# Side-chain edits in a minibinder against a bacterial STAS/SEC14 domain-containing protein

Target sequence: MKKDISKITILDNEFVAIWYYPDKKIVHHQFHKFLHGKVLREALSEGTKALQKYGAHKWLSDDRENSAIPKDDQEWSDTNWFPQTKAAGWKYWAIVQPESVIGQLNITRIARKRVEQGVITKFFSDPEEAMAWLEGQPDD

Starting binder sequence: MKEKLYEEFKELVEKYPDYLTDGQKEYFFNQLNIFEKMLDDESEETIEYFMKPIDELIDIIGKKQQ

A model of the two together, with the target as the first chain:
Amino acid sequence: MKKDISKITILDNEFVAIWYYPDKKIVHHQFHKFLHGKVLREALSEGTKALQKYGAHKWLSDDRENSAIPKDDQEWSDTNWFPQTKAAGWKYWAIVQPESVIGQLNITRIARKRVEQGVITKFFSDPEEAMAWLEGQPDD
Amino acid sequence: MKEKLYEEFKELVEKYPDYLTDGQKEYFFNQLNIFEKMLDDESEETIEYFMKPIDELIDIIGKKQQ
Repeated sequence: MKKDISKITILDNEFVAIWYYPDKKIVHHQFHKFLHGKVLREALSEGTKALQKYGAHKWLSDDRENSAIPKDDQEWSDTNWFPQTKAAGWKYWAIVQPESVIGQLNITRIARKRVEQGVITKFFSDPEEAMAWLEGQPDD
Repeated sequence: MKEKLYEEFKELVEKYPDYLTDGQKEYFFNQLNIFEKMLDDESEETIEYFMKPIDELIDIIGKKQQ
């Protein structure tokens, strides 16, 4: 029964977990520690593939354990990953705020760019509220 | 926010001592000393000023762990 599959694990390692919720059409990541280079880029790319595969438009970033990332990874994200991910249908971004000040400053810089680029973005302190907000957005 | 950012920067400088050259250690400890003296400063420009050496440190760490 399709109702028995409420959460699909896309990636789960010591750095990051990524899930997809078929009933909600949400891609959800949770960072566990400092993530950069190949591990970061593969994780973000797997999320993009999930958006494409499932026709989804919603991404929940649980960044509570996140920090900033190296400049080369940020540049790759801005010039390579984002255009592909926007083309894959990404529209709505819920961000659970990092606990560290470094993380907060970093994600704020990124989110400003994504808002200017048309991604509908909102910050939360509570992951349950972030999920509920995404569920309230259009699926198309 | 300044005090927590200072502590986070200090912890990051101290976490991977083998990743830093002697010159880089001198640079980052000097930046920490300046930041510590500016904790009582009411200026919001302090936070933006010290994000530059923090970003540089993050770049060093990322390259060493590749």

The site on this bacterial STAS/SEC14 domain-containing protein has two parts. A helical stretch presents Val101, Ile102, Leu105 and Arg109, just after Glu99 and Ser100, while nearby loops present Phe34, His36 and Ala68 to Pro70, followed by Lys71. The 66-residue binder meets the first part with helices 1 and 3, and the second with helix 3.

All structures here are computed, and every change in binding is a model's prediction, not a measurement. Each round edits the best design so far and is compared with it.

## Along helix 3

The first round, Gly62Arg, is predicted to weaken binding. The binder's Gly62 only grazes the target's His36 and Pro70, and with arginine the model cannot place the binder reliably. A long, charged side chain may be too much for this space.

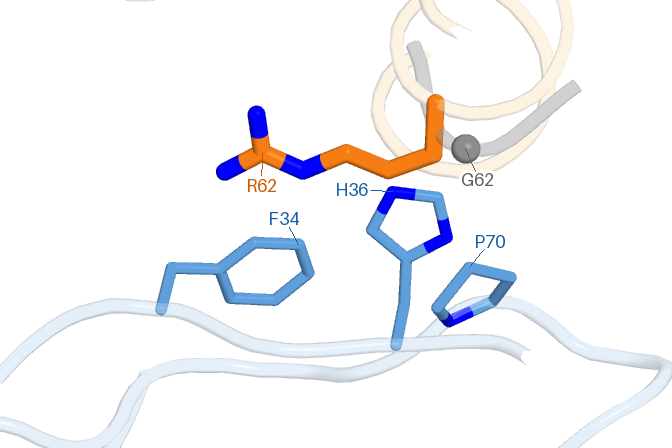
Gly62Arg near the target's Phe34, His36 and Pro70, with the old side chain gray, the new one orange and target residues blue. The close-ups each come from a single predicted structure, whose polar contacts are dashed; a bond that most other predictions lack is treated as absent in the text.

Ile47Val is expected to leave affinity about the same. Both side chains rest against the target's Leu105, so the extra carbon of isoleucine appears dispensable. The starting design is retained.

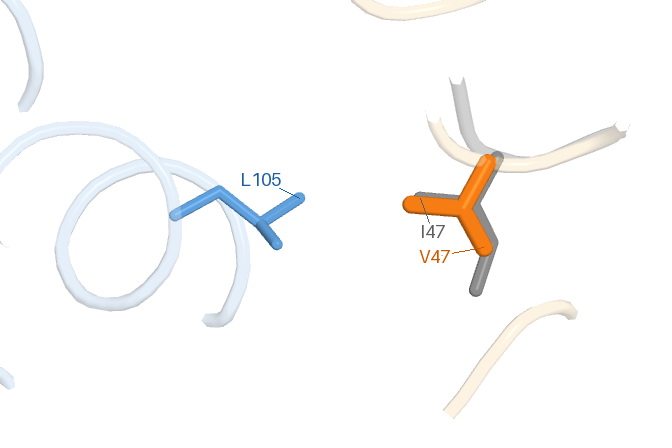
Ile47Val and the target's Leu105.

## The surface around the target's Val101 and Ile102

Leu5Val is predicted to weaken binding sharply. The binder's Leu5 lies across the target's Val101, Ile102 and Leu105, and the valine variant has no dependable docked position. The shorter side chain probably cannot span this hydrophobic patch.

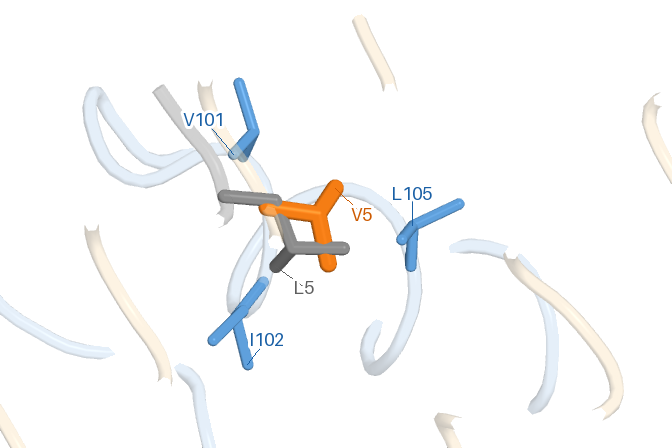
Leu5Val with the target's Val101, Ile102 and Leu105.

With Glu8Phe, affinity is expected to fall steeply. The binder's Glu8 sits against the target's Ser100, Val101 and Ile102 and hydrogen-bonds to the backbone of the latter two. A carboxylate suits the exposed amide groups at the start of a helix. Phenylalanine cannot accept those bonds, and the modelled placement becomes uncertain.

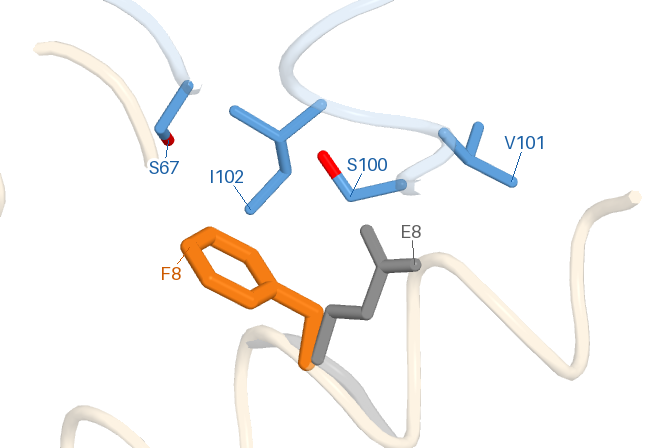
Glu8Phe, overlaid on the earlier design's pose, with the target's Ser67, Ser100, Val101 and Ile102.

Phe9Tyr is predicted to weaken binding. Either ring only brushes the target's Ile102, but contacts shift elsewhere. The binder's Lys4 and Asp59 lose their hydrogen bonds to the backbone of the target's Glu99 and Lys71, respectively, and its Ile61 leaves the target's Phe34. Asp59 also nears the target's like-charged Asp72, while the binder's Gly62 gains a backbone hydrogen bond to the target's His36. The added hydroxyl may disturb how the binder sits.

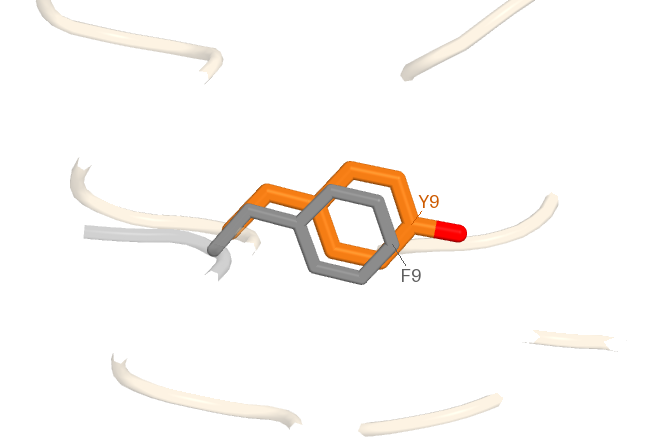
Phe9Tyr, with no target residue near enough to draw.

The next round, Leu5Ile, is expected to reduce affinity greatly, and no reliable complex replaces leucine's fit against the target's Val101, Ile102 and Leu105. Isoleucine matches leucine in size but, like valine, branches next to the backbone, which suggests that shape matters as well as hydrophobicity.

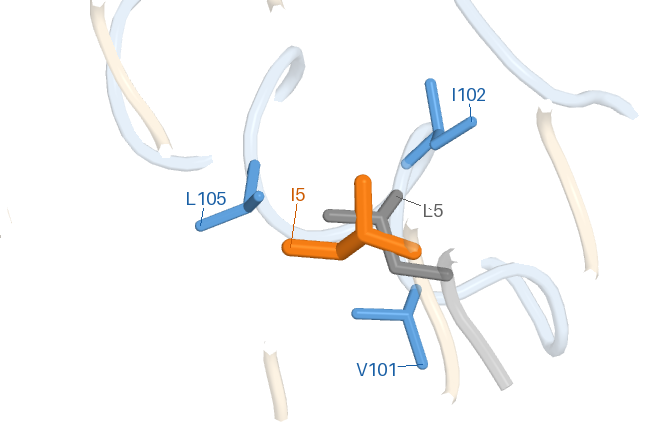
Leu5Ile with the target's Val101, Ile102 and Leu105.

Lys4Trp is predicted to weaken binding substantially. The binder's Lys4 lies along the target's Val101 and hydrogen-bonds to the backbone of Glu99. A rigid indole probably cannot do both jobs, and the variant's position is unresolved.

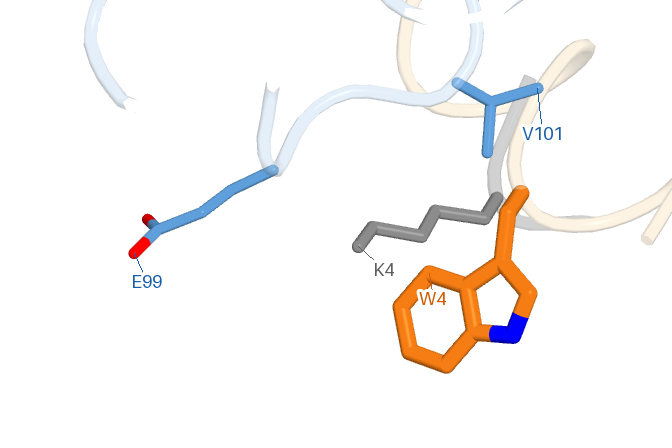
Lys4Trp beside the target's Glu99 and Val101.

For Glu8Tyr, a large reduction in affinity is expected, with no trustworthy arrangement of the complex. Tyrosine can form hydrogen bonds, but its hydroxyl, at the end of a bulky ring, seems a poor substitute for the carboxylate at the target's Val101 and Ile102 backbone.

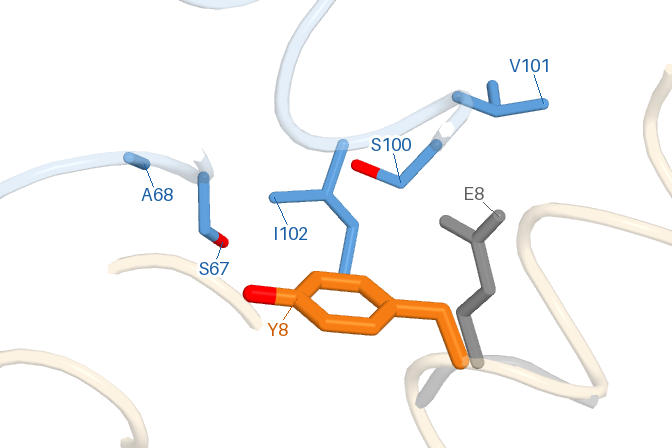
Glu8Tyr, overlaid on the earlier design's pose, with the target's Ser67, Ala68, Ser100, Val101 and Ile102.

Met1Tyr is predicted to weaken binding. The binder's Met1, just ahead of helix 1, leans on the target's Val101, whereas the tyrosine variant cannot be docked with confidence. A flexible, nonpolar chain may fit here more easily than a ring.

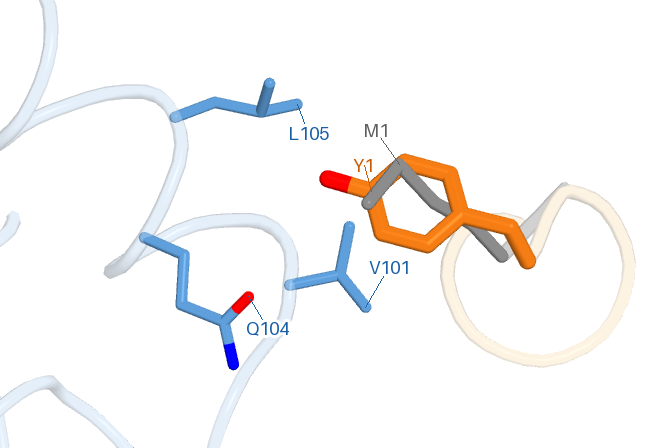
Met1Tyr near the target's Val101, Gln104 and Leu105.

Glu8Lys is expected to reduce affinity severely, and the binder's placement is again unclear. Lysine reverses the charge and offers a hydrogen-bond donor where the target's Val101 and Ile102 backbone probably needs an acceptor.

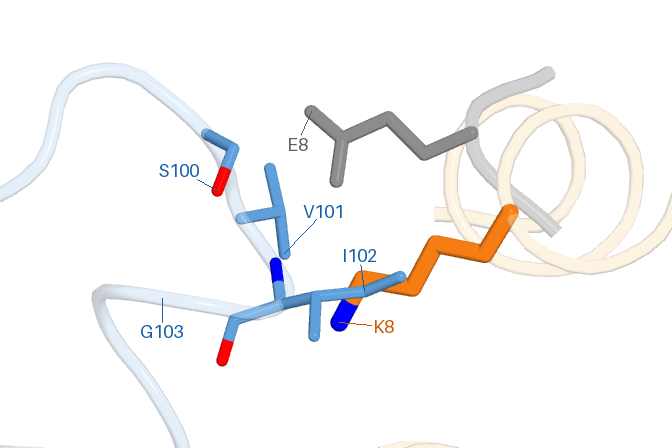
Glu8Lys, overlaid on the earlier design's pose, with the target's Ser100, Val101, Ile102 and Gly103.

In helix 3, Ile54Gln is predicted to weaken binding considerably. The binder's Ile54 meets the target's Ile102, and glutamine yields no convincing complex. A polar amide is presumably costly to bury against this nonpolar side chain.

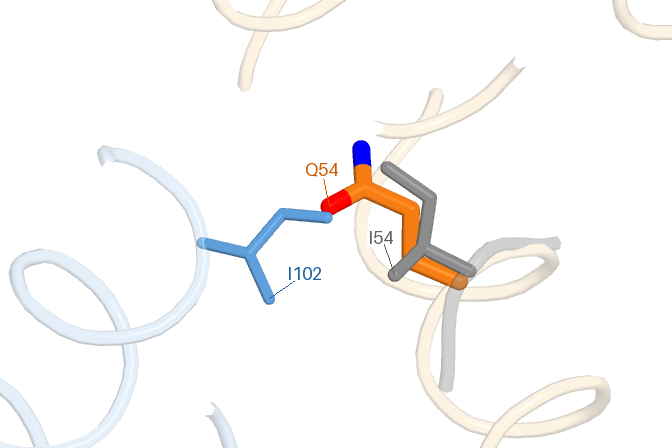
Ile54Gln and the target's Ile102.

## The target's loops and the binder's N terminus

Asp59Ser is predicted to strengthen binding. Serine keeps aspartate's hydrogen bond to the backbone of the target's Lys71 and also nestles against Pro70. A small, neutral side chain may suit a loop that carries the acidic Asp72. The edit is carried forward.

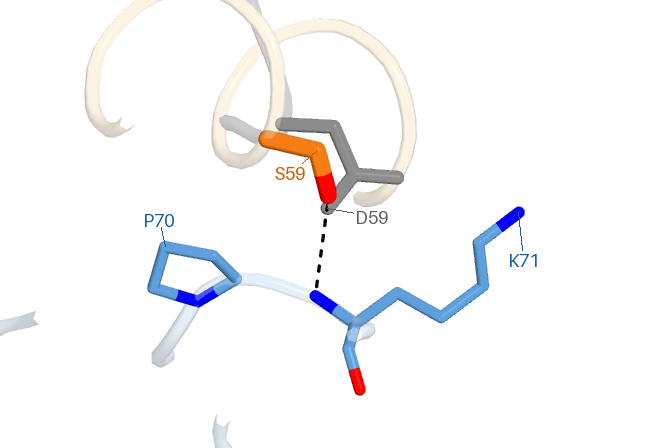
Asp59Ser with the target's Pro70 and Lys71.

Lys2Met is expected to enhance affinity greatly. Neither residue makes lasting contact with the target, so the contacts do not explain the gain. An effect on the binder's own helix 1 is possible. The best design so far now carries Met2 and Ser59.

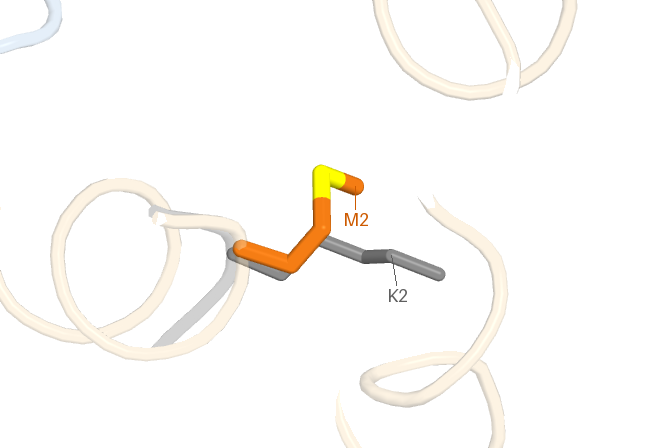
Lys2Met, with no target residue near enough to draw.

Ile61Thr is predicted to weaken binding markedly. The smaller, more polar threonine loses isoleucine's contact with the target's Phe34, and the binder's Leu5 comes away from the target's Ile102. Elsewhere, the binder's Glu42 gains a backbone hydrogen bond to the target's Arg112, while its Ile47 touches, and its Glu48 forms a salt bridge with, the target's Arg109. These additions apparently cannot repay the lost hydrophobic packing.

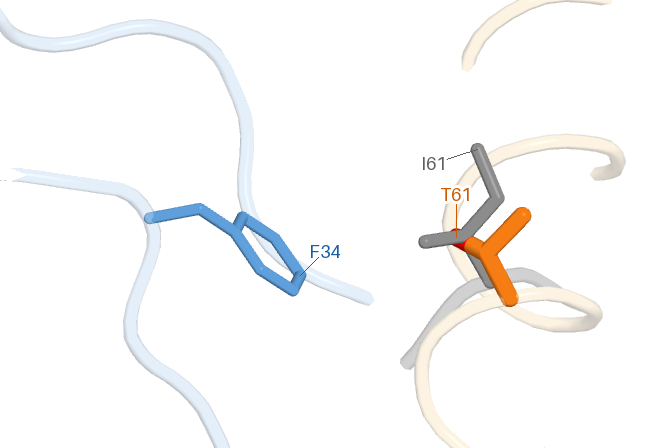
Ile61Thr and the target's Phe34.

## Contacts with the target's Val101, Ile102 and Leu105

Glu8Arg is expected to cause a large drop in affinity, and the model settles on no reliable position. Like phenylalanine, tyrosine and lysine, arginine lacks the carboxylate that appears to hold the target's Val101 and Ile102 backbone.

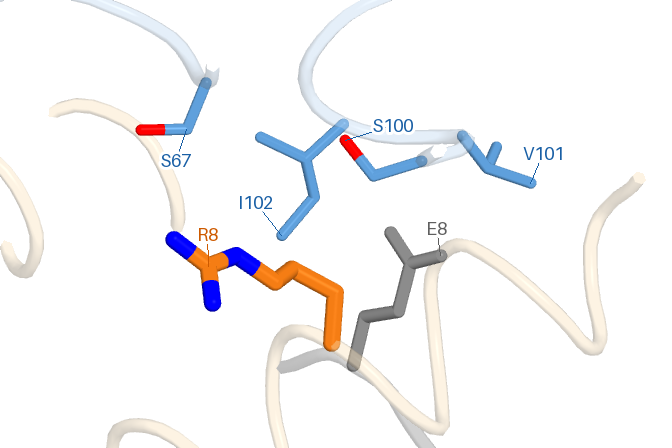
Glu8Arg, overlaid on the earlier design's pose, with the target's Ser67, Ser100, Val101 and Ile102.

Met1Gln is predicted to weaken binding sharply. Glutamine only skims the target's Val101, where methionine sits snugly, and the binder's Ile58 loses contact with the target's Ile69. Together with the tyrosine result, this suggests that the position needs both flexibility and nonpolar character.

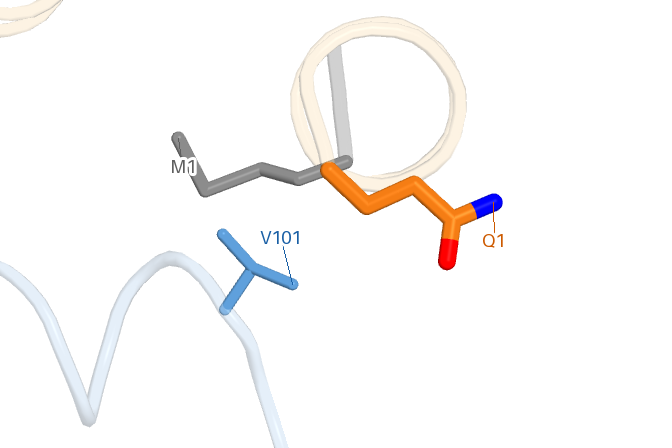
Met1Gln and the target's Val101.

Leu5Val, now made alongside Met2 and Ser59, is expected to reduce affinity greatly. Valine still reaches the target's Val101 but no longer Ile102 or Leu105, supporting the idea that leucine's reach matters. A new hydrogen bond from the binder's Glu8 to the target's Ser100 does not appear to compensate.

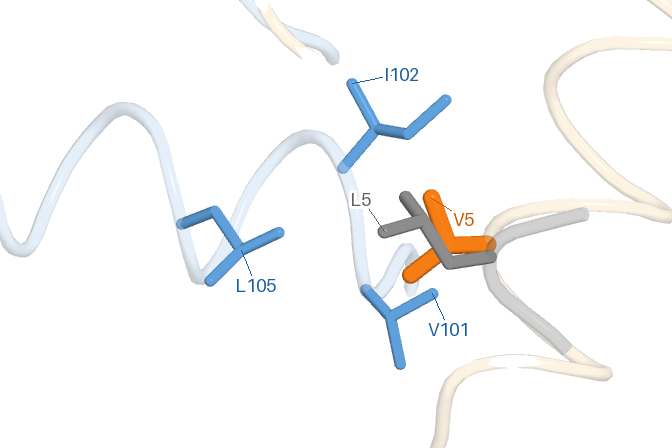
Leu5Val with the target's Val101, Ile102 and Leu105.

Ile54Val is predicted to leave binding essentially unchanged and is not adopted. Valine preserves the contact with the target's Ile102. Set beside glutamine, it suggests that hydrophobicity counts for more here than exact size.

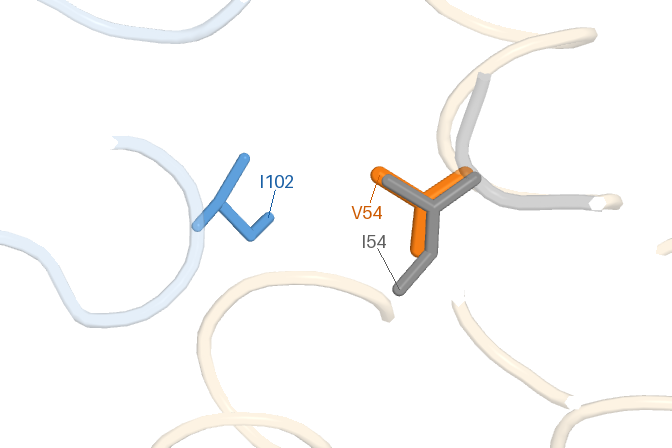
Ile54Val and the target's Ile102.

## The surface around the target's Phe34 and His36

Gly62Ala is expected to enhance affinity. In the best design so far, the binder's Gly62 makes a backbone hydrogen bond to the target's His36. Alanine instead fits against the target's Phe34, His36 and Pro70, although the binder's Ile58 loses its contact with the target's Ile69. A methyl group seems to fill a space too small for arginine, and alanine also generally favors helices. The edit is kept.

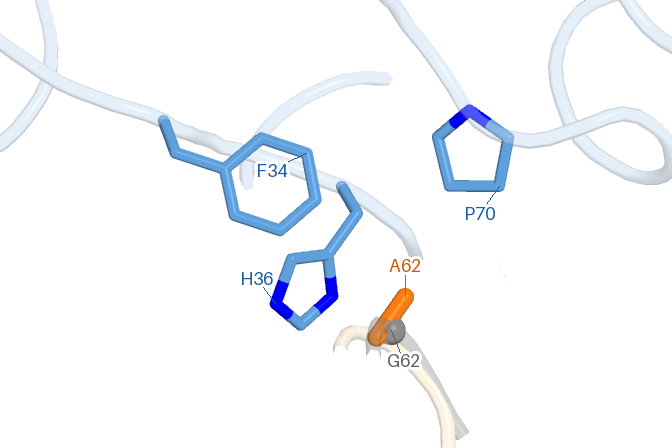
Gly62Ala with the target's Phe34, His36 and Pro70.

## What the target asks of a binder

The best design overall combines Lys2Met, Asp59Ser and Gly62Ala. It is predicted to bind far more strongly than the starting design, through a confidently modelled interface.

Final binder sequence: MMEKLYEEFKELVEKYPDYLTDGQKEYFFNQLNIFEKMLDDESEETIEYFMKPIDELISIIAKKQQ

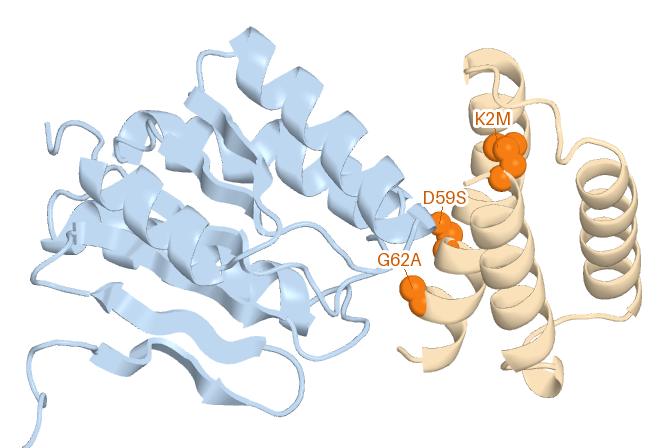
The final complex, with the target pale blue, the binder pale orange and side chains that differ from the start as orange spheres.

Around the target's Val101, Ile102 and Leu105, the predictions favor a closely fitted set of binder residues: methionine at 1, lysine at 4, leucine at 5 and glutamate at 8, whose carboxylate bonds to the target's backbone. Positions 47 and 54 accept isoleucine or valine. Methionine at 2 and phenylalanine at 9 are preferred despite little or no direct contact.

At the target's loops, the predictions favor small side chains at binder positions 59 and 62, serine and alanine, and isoleucine over threonine at 61. Neither Ser59 nor Ile61 keeps a steady target contact in the final model, so their roles are less certain. Other binder contacts are present but untested: Met51 with the target's Leu105, Asp55 in a salt bridge with Arg109, Ile58 with Phe34, Ala68 and Pro70, and Gln65 and Gln66 hydrogen-bonded to His36.

The predictions argue against aromatic or positive residues at binder position 8, branching next to the backbone at 5, large rings at 1 or 4, polar replacements at 1, 54 or 61, and a long, charged side chain at 62.